The target is an ArsR family transcriptional regulator from Euryarchaeota, possibly a single domain of it.

Target sequence: MKKETIDLFFSTKTLQIFLKMDEEDYVANIRHKVGCMYSYTTAKMRAFEKLGLVTSERKGRVVWYKLTDRGRVLREKLKDLVEG

Starting antibody Fv, with its heavy chain (HC) and light chain (LC) each numbered sequentially: VH: QVQLQESGPGLVKPSETLSLTCTVSGGSVSESRVEWGWIRQPPGKGLEWIGSIDDTGKAPYNPSLKSRVTISVDTSKNQFSLKMNSMTAADTAVYYCARFKIEDVNGDPENPLFFVDYWGQGTLVTVSS VL: QSALTQPPSVSGAPGQRVAISCTGSSADVGMSNYVHWYQQLPRTAPKLLIYGNSNRPSGVPDRFSGSQSGTSASLVITGLQPEDEADYFCQSDDLLNLAVVFGTGTKVTVL

Here is the predicted structure of the unmutated complex.
């Protein structure tokens, strides 16, 4: 696992953002579910995109994030580690 | 220059369906980066967004109204429309059609501006009780 | 339903400064930080006055200005004139419910 990926997921809030997002989701909904700052959530979603874990698409006036195949695989592994 | 004109009945009976049309001139209902929508104002009261529709046909609605509201586009007539079911006296209001502009913000691409740049003149709809 | 709260009324003499607050514009409570303002003269449709907190469209006098900080936006009218007597509404987005929200409205009275 790359150092940047490890560093990112050492935060409980970052992990919660990644685990609690729906397959397709938007920042306002994710931050509501996690209970963290909007700007923090936005920064983490952009970091996930830079790492290839999600992609983004503007649909109308809302930016939607979608898990990539790599993101889904990592999320399943992290869920097993945390929830198992 | 875009102009918006509401048309439809000024009087609706309780429980019936309101049907309003907005004719767009000086622009196209198929324009990207805008939404075409409806806003209402009860006499002497504030503004309430009803819903809007984009160029792909996706139509977000006010959550409190969405069960009885439909917004649609007729590209051949360059019009968009509002249907609102089960009208009551509480729905008596001036109904405005509107163009909502989507404008990107440098450094904040996830949070575009969304505001009304063109308003119709408004049409009073009275629901007789 | 999310809300943007405005004072019901403000007043001033010609030439004075008035300010209108619009509270609730914070992404951390699910509302966009970007606030827009509309002027509604008596018996007319609203018109755009300020967009994106502080941008003034062409044709709007420079005595109208806007700002946003924290959870609140402000519309300021300097050099108040009789024609400024109108209702003023702020507007933003409910980012959680993907809805448009208007403020409660403020009547400006010119004394």
């Amino acid at each position: 696992m790359k150092k940047e990926t490890i560093d990112l997921f050492f935060s409980t809030k970052t992990l919660q953002i990644f685990l609690k997002m729906d397959e397709e989701d938007y920042v306002a909904n994710i931050r509501h579910k996690v209970g963290c700052m909007y700007s923090y959530t936005t920064a983490k979603m952009r970091a996930f995109e830079k790492l290839g874990l999600v992609t983004s698409e503007r649909k109308g006036r809302v930016v939607w994030y979608k898990l990539t195949d790599r993101g889904r695989v990592l999320r399943e592994k992290l869920k097993d580690l945390v929830e198992g | 220059q875009v102009q918006l004109q509401e048309s439809g009945p000024g009087l609706v009976k309780p429980s019936e369906t309101l049907s309003l049309t907005c004719t767009v001139s000086g622009g196209s209902v198929s324009e990207s980066r805008v939404e075409w929508g409806w806003i209402r104002q009860p006499p002497g009261k504030g503004l309430e967004w009803i819903g809007s529709i984009d160029d792909t046909g996706k139509a977000p609605y006010n959550p409190s109204l969405k069960s009885r509201v439909t917004i649609s586009v007729d590209t051949s007539k360059n019009q968009f429309s509002l249907k609102m079911n089960s009208m009551t006296a509480a729905d008596t209001a001036v109904y405005y059609c509107a163009r909502f502009k989507i404008e990107d913000v440098n450094g904040d691409p996830e949070n575009p501006l969304f505001f009304v740049d063109y308003w119709g003149q408004g049409t009073l709809v009275t629901v007789s009780s | 339903q999310s809300a943007l709260t405005q004072p019901p009324s403000v007043s001033g003499a010609p030439g004075q400064r008035v300010a209108i607050s619009c509270t609730g514009s914070s992404a951390d409570v699910g509302m966009s930080n970007y606030v827009h303002w509309y002027q509604q003269l008596p018996r007319t449709a609203p018109k755009l006055l300020i967009y994106g907190n502080s941008n003034r469209p062409s044709g709007v006098p420079d005595r109208f200005s806007g700002s946003q900080s924290g959870t609140s936006a402000s519309l300021v009218i300097t050099g108040l004139q009789p024609e400024d007597e109108a209702d003023y509404f702020c507007q933003s987005d409910d980012l959680l419910n993907l809805a448009v929200v208007f403020g409660t409205g403020t009547k400006v009275t010119v004394l």

All structures and verdicts on binding here come from prediction, with nothing measured.

The first mutant pairs HC F114L with LC L96D and is predicted to be damaging. In CDR-H3, leucine rests against target R61 just as phenylalanine did. In CDR-L3, L96 lay against target N29 and H32 and made a backbone hydrogen bond to Y26. The aspartate keeps H32 and forms a salt bridge with R31, but gives up the other two. That bridge and a new hydrogen bond from HC R33 to the target G60 backbone apparently fail to cover the cost, which could come from either substitution. The starting design remains the baseline.

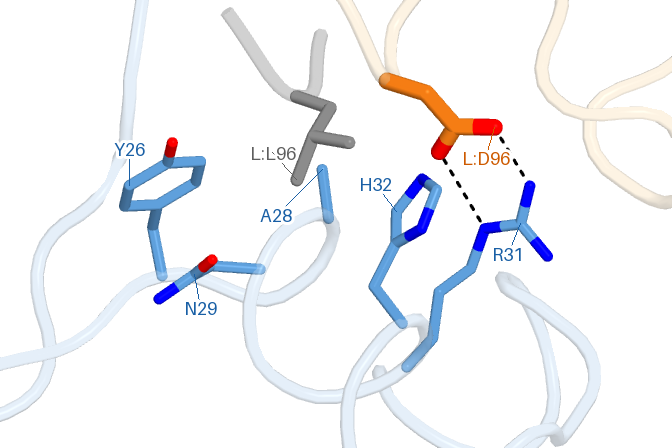
LC L96D near target Y26, N29, R31 and H32, with the old side chain in gray, the new one in orange and target residues in blue. Here and below, any dashes link polar atoms that lie close in one sampled model; the text counts only contacts that most of the models share.

HC E35D with LC V100Y is predicted to be severely damaging. The original residues, in CDR-H1 and CDR-L3, only graze target R61, and the mutant has no reliable pose to inspect. A shorter acid or a bulkier ring might disturb the space around that arginine, but the contacts do not say which.

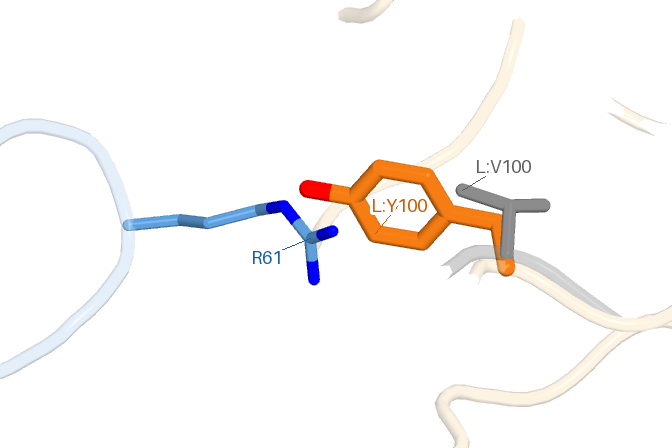
LC V100Y and target R61, with the mutant overlaid on the baseline pose.

Combining HC P109Q and LC D28E also does heavy predicted damage. In the baseline, P109 in CDR-H3 makes a backbone hydrogen bond to target R58. D28 in CDR-L1 leans on target M37 and has hydrogen bonds involving backbone atoms with R31 and Y38. The mutant cannot be placed with confidence. Removing proline may loosen one loop, while lengthening the acid may upset the fit of the other.

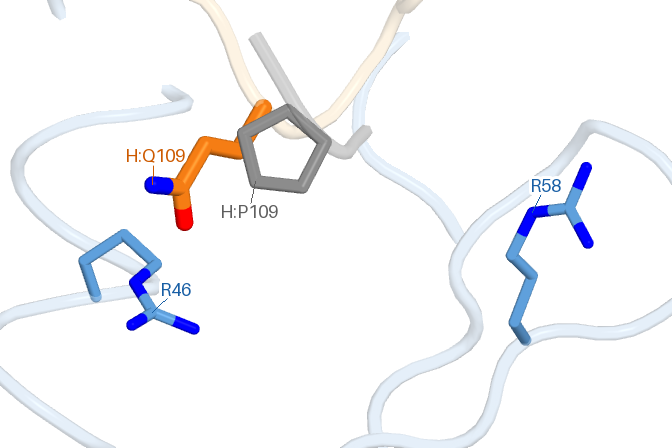
HC P109Q with target R46 and R58.

HC F114E together with LC D28W is predicted to be highly damaging. An acid replaces the ring lying against target R61, and a large indole replaces the small aspartate beside target R31, M37 and Y38. Glutamate might seem a natural partner for arginine, but this pair yields no dependable pose, and the baseline stays.

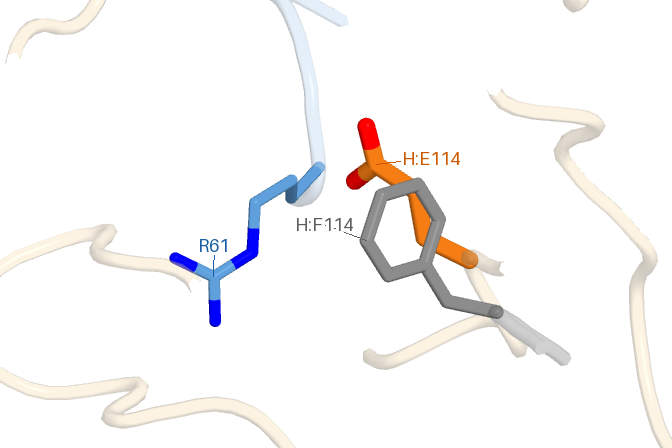
HC F114E beside target R61.

On its own, HC E110V is predicted to be advantageous. The CDR-H3 glutamate contacted target T42, V63 and Y65, with a hydrogen bond to Y65 and a salt bridge to R46. Valine keeps only the nonpolar contact with V63. Its neighbors, however, step in: HC D108 takes over the bridge to R46, and HC P109 settles against V63. The gain may therefore come from how the whole loop sits. This mutant becomes the baseline.

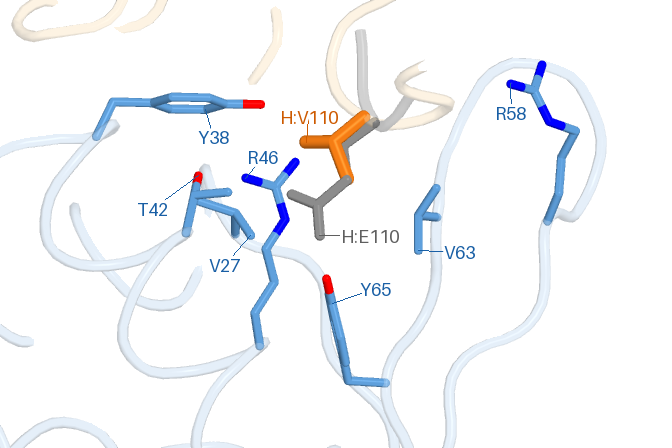
HC E110V among target V27, T42, R46, V63 and Y65.

The prediction for HC I102V with LC D28Y is strongly damaging. Valine in CDR-H3 preserves isoleucine's contact with target R61, whereas tyrosine holds none of D28's contacts with target R31, M37 and Y38. LC A27 also leaves target Y38, and HC V110 leaves target V63. The lost CDR-L1 contacts make the tyrosine the likelier cause, although it is not tested alone.

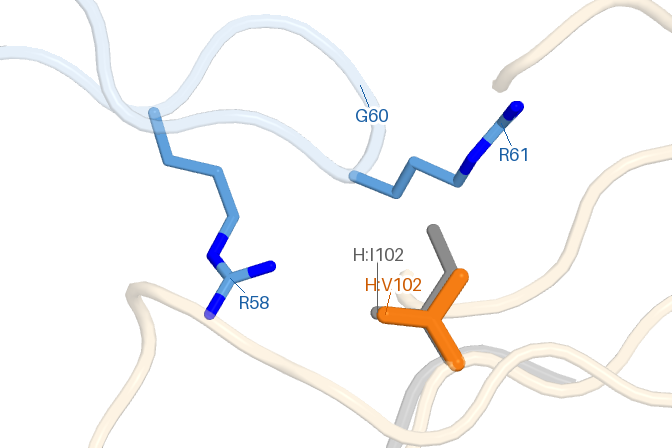
HC I102V near target R58, G60 and R61.

Next comes HC P112T, which is predicted to be damaging. This CDR-H3 proline sits against target R61, and threonine trades that contact for a hydrogen bond to target R58. In this baseline, the polar bond seems a poor exchange for the ring's fit or rigidity, so proline stays.

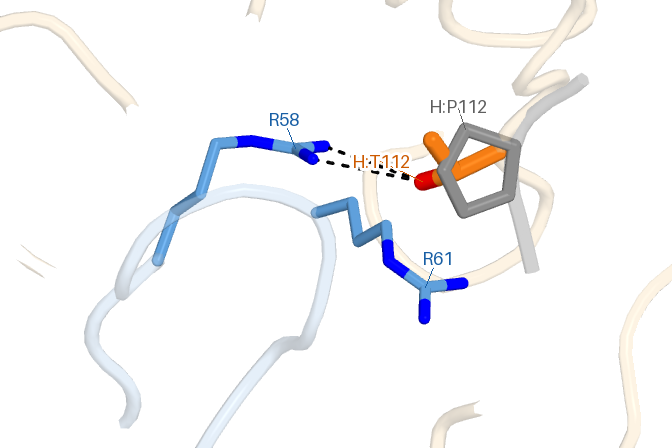
HC P112T with target R58 and R61.

HC I102L plus LC D93G is predicted to be damaging as well. Leucine still meets target R61, but glycine in CDR-L3 removes a salt bridge to that arginine. HC P112 loses R61 too, and LC A27 and D28 lose contacts with target Y38 and R31, respectively. An acid beside R61 plausibly steadies the wider interface, though the leucine may share the blame.

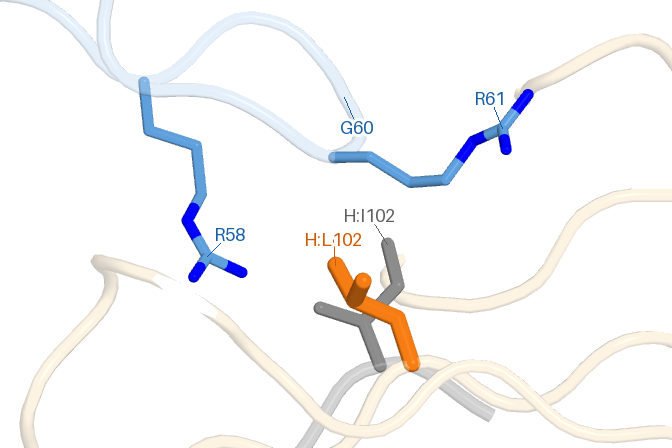
HC I102L alongside target R58, G60 and R61.

Two conservative substitutions, HC F114Y and LC D28N, are together predicted to be very damaging. One adds a hydroxyl to the ring against target R61, and the other removes a negative charge near target R31. No trustworthy pose emerges. Every mutant so far that alters LC D28 has fared badly, but each has carried a second change.

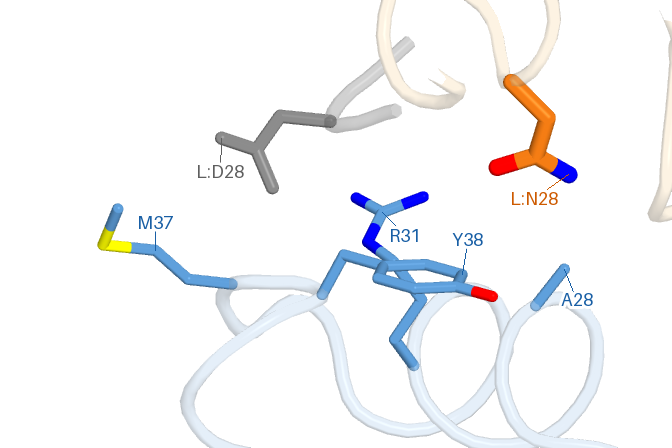
LC D28N near target R31, M37 and Y38, with the mutant superimposed on the baseline pose.

The single substitution LC L95V causes major predicted damage. Leucine reaches from CDR-L3 to the ring of target Y38, on a helix. Valine is shorter and branches closer to the backbone, so it may miss the ring or strain the loop. The lack of a convincing pose leaves the cause open, but being hydrophobic is evidently not enough here.

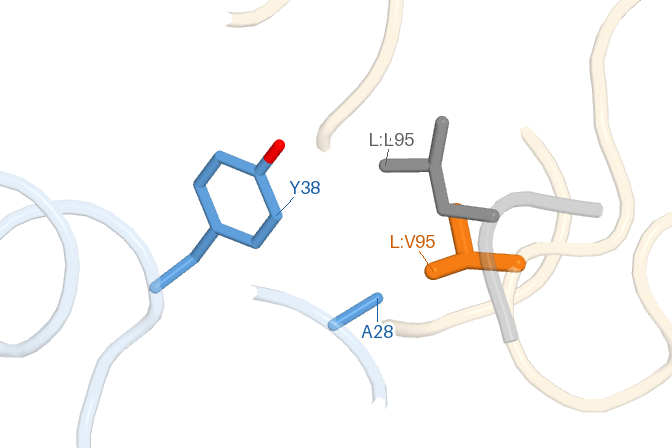
LC L95V with target A28 and Y38, the mutant placed on the baseline pose.

HC D54S with LC G30D is predicted to be advantageous. In CDR-H2, serine only brushes target K59 and G60, where aspartate sat against G60. In CDR-L1, a glycine that hardly reached target R31 becomes an aspartate that nestles against M37 and Y38, hydrogen bonding to both their neighbor S39 and the Y38 and S39 backbone. LC D28 gains a salt bridge to target R31, LC V29 meets M37, and HC K58 meets W64.

Some contacts go, namely HC P109 with target R58, HC V110 with V63, and LC A27 with Y38. The richer CDR-L1 network is a plausible source of the gain, but the substitutions are not separated. Both enter the baseline.

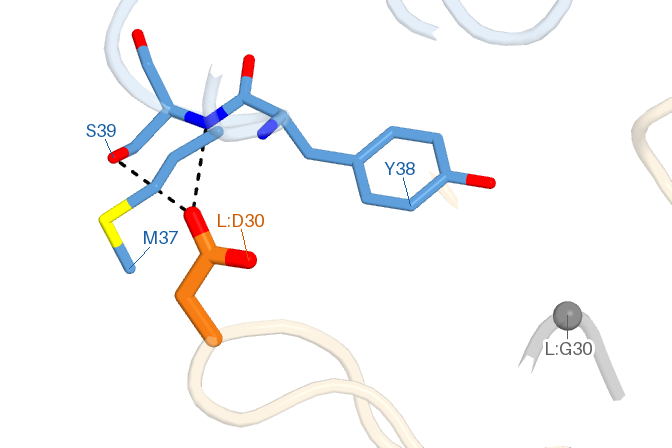
LC G30D with target M37, Y38 and S39, the previous binder overlaid on the new pose.

HC K58Y and LC D30A are predicted to be tolerated as a pair. In CDR-H2, tyrosine keeps lysine's contact with target K59 but loses W64. Alanine gives up D30's whole network, and nearby CDR-L1 contacts with target R31, M37 and Y38 fade too. Meanwhile HC E35 gains target G60 and a salt bridge to R61, and HC P109 regains its bond to target R58. Gains and losses may cancel, which suggests D30 is not indispensable. The baseline is unchanged.

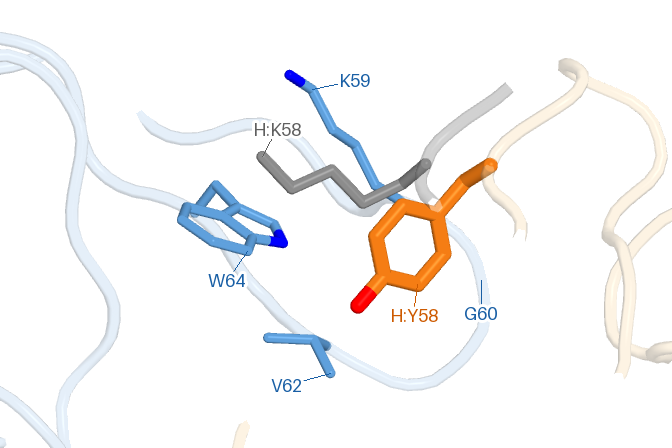
HC K58Y near target K59, G60, V62 and W64.

Pairing HC K58F with the reversion HC V110E is predicted to be advantageous. Phenylalanine lies across target K59, V62 and W64, adding V62 to lysine's contacts. An uncharged ring should suit this largely nonpolar strand surface, and it removes a positive charge next to K59. V110 had drifted to slight contact with target T42 and R46, while the restored glutamate meets V27 and V63 and hydrogen bonds to Y65.

HC E35 also engages target G60 and R61, although LC L98 loses W64 and LC A99 loses a backbone bond to R61. Neither substitution can take sole credit, and the preference at HC 110 may depend on its surroundings. Both are carried forward.

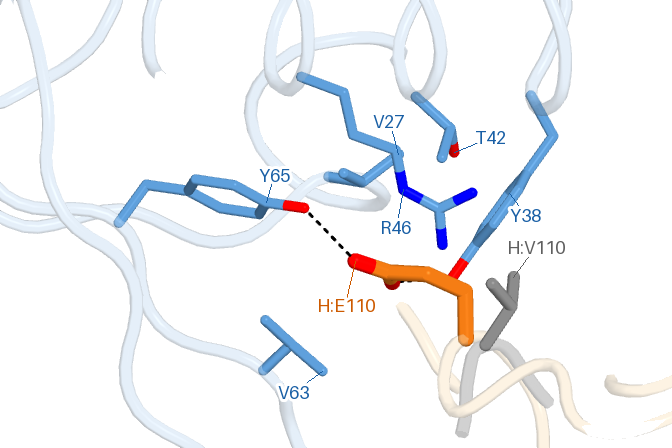
HC V110E surrounded by target V27, T42, R46, V63 and Y65.

Tried on this new baseline, HC P112T is predicted to be tolerated. Proline's contact with target R61 gives way to a faint touch on R58 and R61. The contacts do not explain why the earlier penalty has gone. With nothing gained, proline is retained.

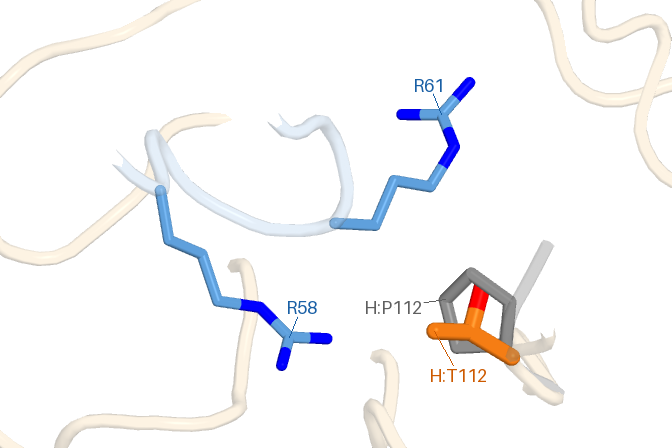
HC P112T next to target R58 and R61.

The mutant HC S54Q is predicted to be damaging. Serine scarcely reaches target G60, whereas glutamine presses on K59 and hydrogen bonds to the G60 backbone. At the same time, HC F58 loses target V62 and HC E110 loses V27. The longer side chain may buy its own contacts by nudging more useful ones apart, and serine stays.

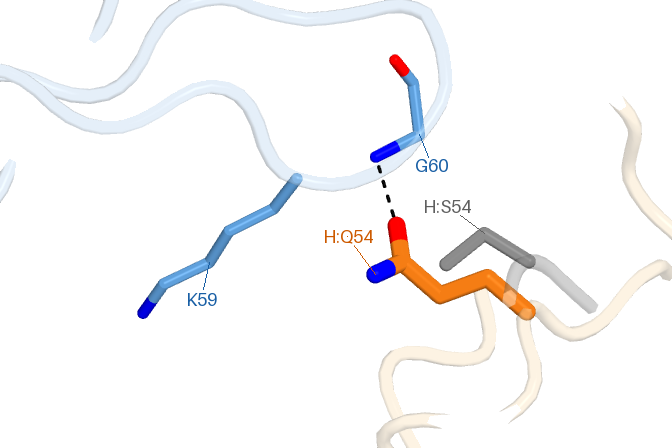
HC S54Q beside target K59 and G60.

HC E110I with HC N111M leaves predicted binding essentially unchanged. Isoleucine keeps target V27 and V63 and adds T42, but cannot hydrogen bond to Y65. Methionine rests on target Y38, which asparagine only skimmed. Extra nonpolar contact may roughly offset the lost bond, and the pair is not adopted.

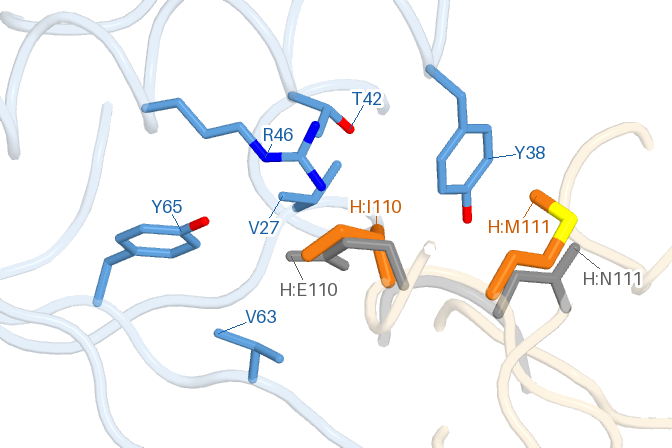
HC E110I and HC N111M with target V27, Y38, T42, R46, V63 and Y65.

The small change HC T56S is predicted to be tolerated. This CDR-H2 threonine lies at the fringe of target R58, K59 and G60, and serine stays similarly peripheral to the latter two. The methyl group appears to matter little, and the baseline stands.

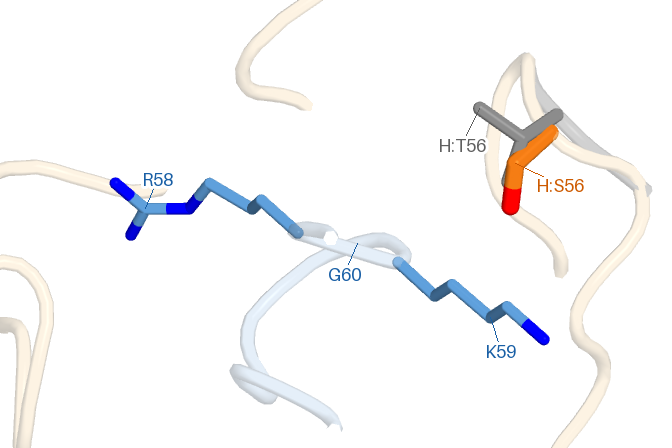
HC T56S near target R58, K59 and G60.

HC I102L combined with LC V100F is predicted to be damaging. Leucine keeps target R61 but shifts from G60 to R58, while phenylalanine gets no more purchase on R61 than valine did. HC E35 loses its G60 contact and its salt bridge to R61, and HC P112 loses R61 too. Either new shape could be disturbing the fit around this arginine, and neither is kept.

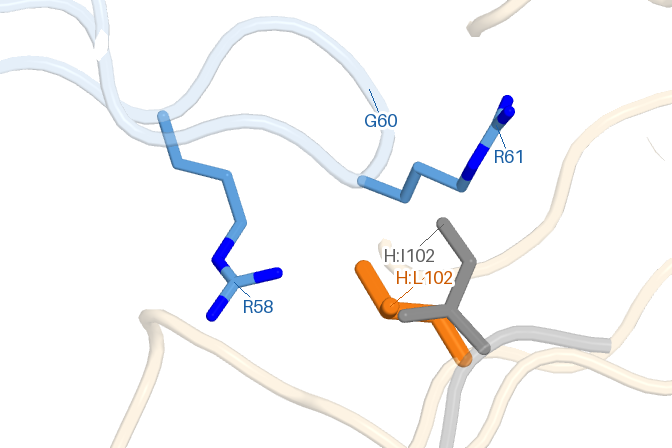
HC I102L against target R58, G60 and R61.

The best design overall is the one reached with HC K58F and V110E. It differs from the start by HC D54S, HC K58F and LC G30D, with HC 110 back at its original glutamate. Its modelled interface is confident, and it is predicted to bind far better than the starting antibody.

Final sequence: VH: QVQLQESGPGLVKPSETLSLTCTVSGGSVSESRVEWGWIRQPPGKGLEWIGSISDTGFAPYNPSLKSRVTISVDTSKNQFSLKMNSMTAADTAVYYCARFKIEDVNGDPENPLFFVDYWGQGTLVTVSS VL: QSALTQPPSVSGAPGQRVAISCTGSSADVDMSNYVHWYQQLPRTAPKLLIYGNSNRPSGVPDRFSGSQSGTSASLVITGLQPEDEADYFCQSDDLLNLAVVFGTGTKVTVL

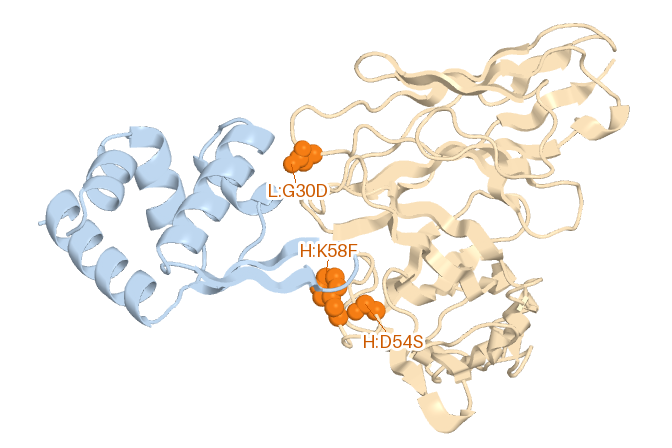
The final complex, with the target in pale blue, the binder in pale orange and side chains that differ from the start as orange spheres.

Against this target, the predictions favor a close-fitting pocket around R61, which sits in a loop between two strands. HC E35 and LC D93 supply salt bridges, HC I102, P112 and F114 supply nonpolar walls, and LC L98 adds a backbone hydrogen bond. Acids also meet the outlying arginines: HC D104 pairs with target R58, HC D108 with R46, and LC D30, in the final model, with R31.

Away from the charges, the favored design has phenylalanine at HC 58 over target K59, V62 and W64, and leucines at LC 96 and 98 along target Y26, N29, H32 and V62. HC 54 does better with a small serine than with glutamine. HC 110, facing target V27 and V63, can be glutamate or a branched hydrophobic residue depending on context, and HC 56 accepts threonine or serine.

The predictions argue most directly against shortening LC L95 to valine or enlarging HC S54 to glutamine. They also discourage replacing LC D28 or reshaping the pocket around target R61, though that evidence comes mostly from paired substitutions. A new hydrogen bond or salt bridge is worth pursuing only if the surrounding fit survives it.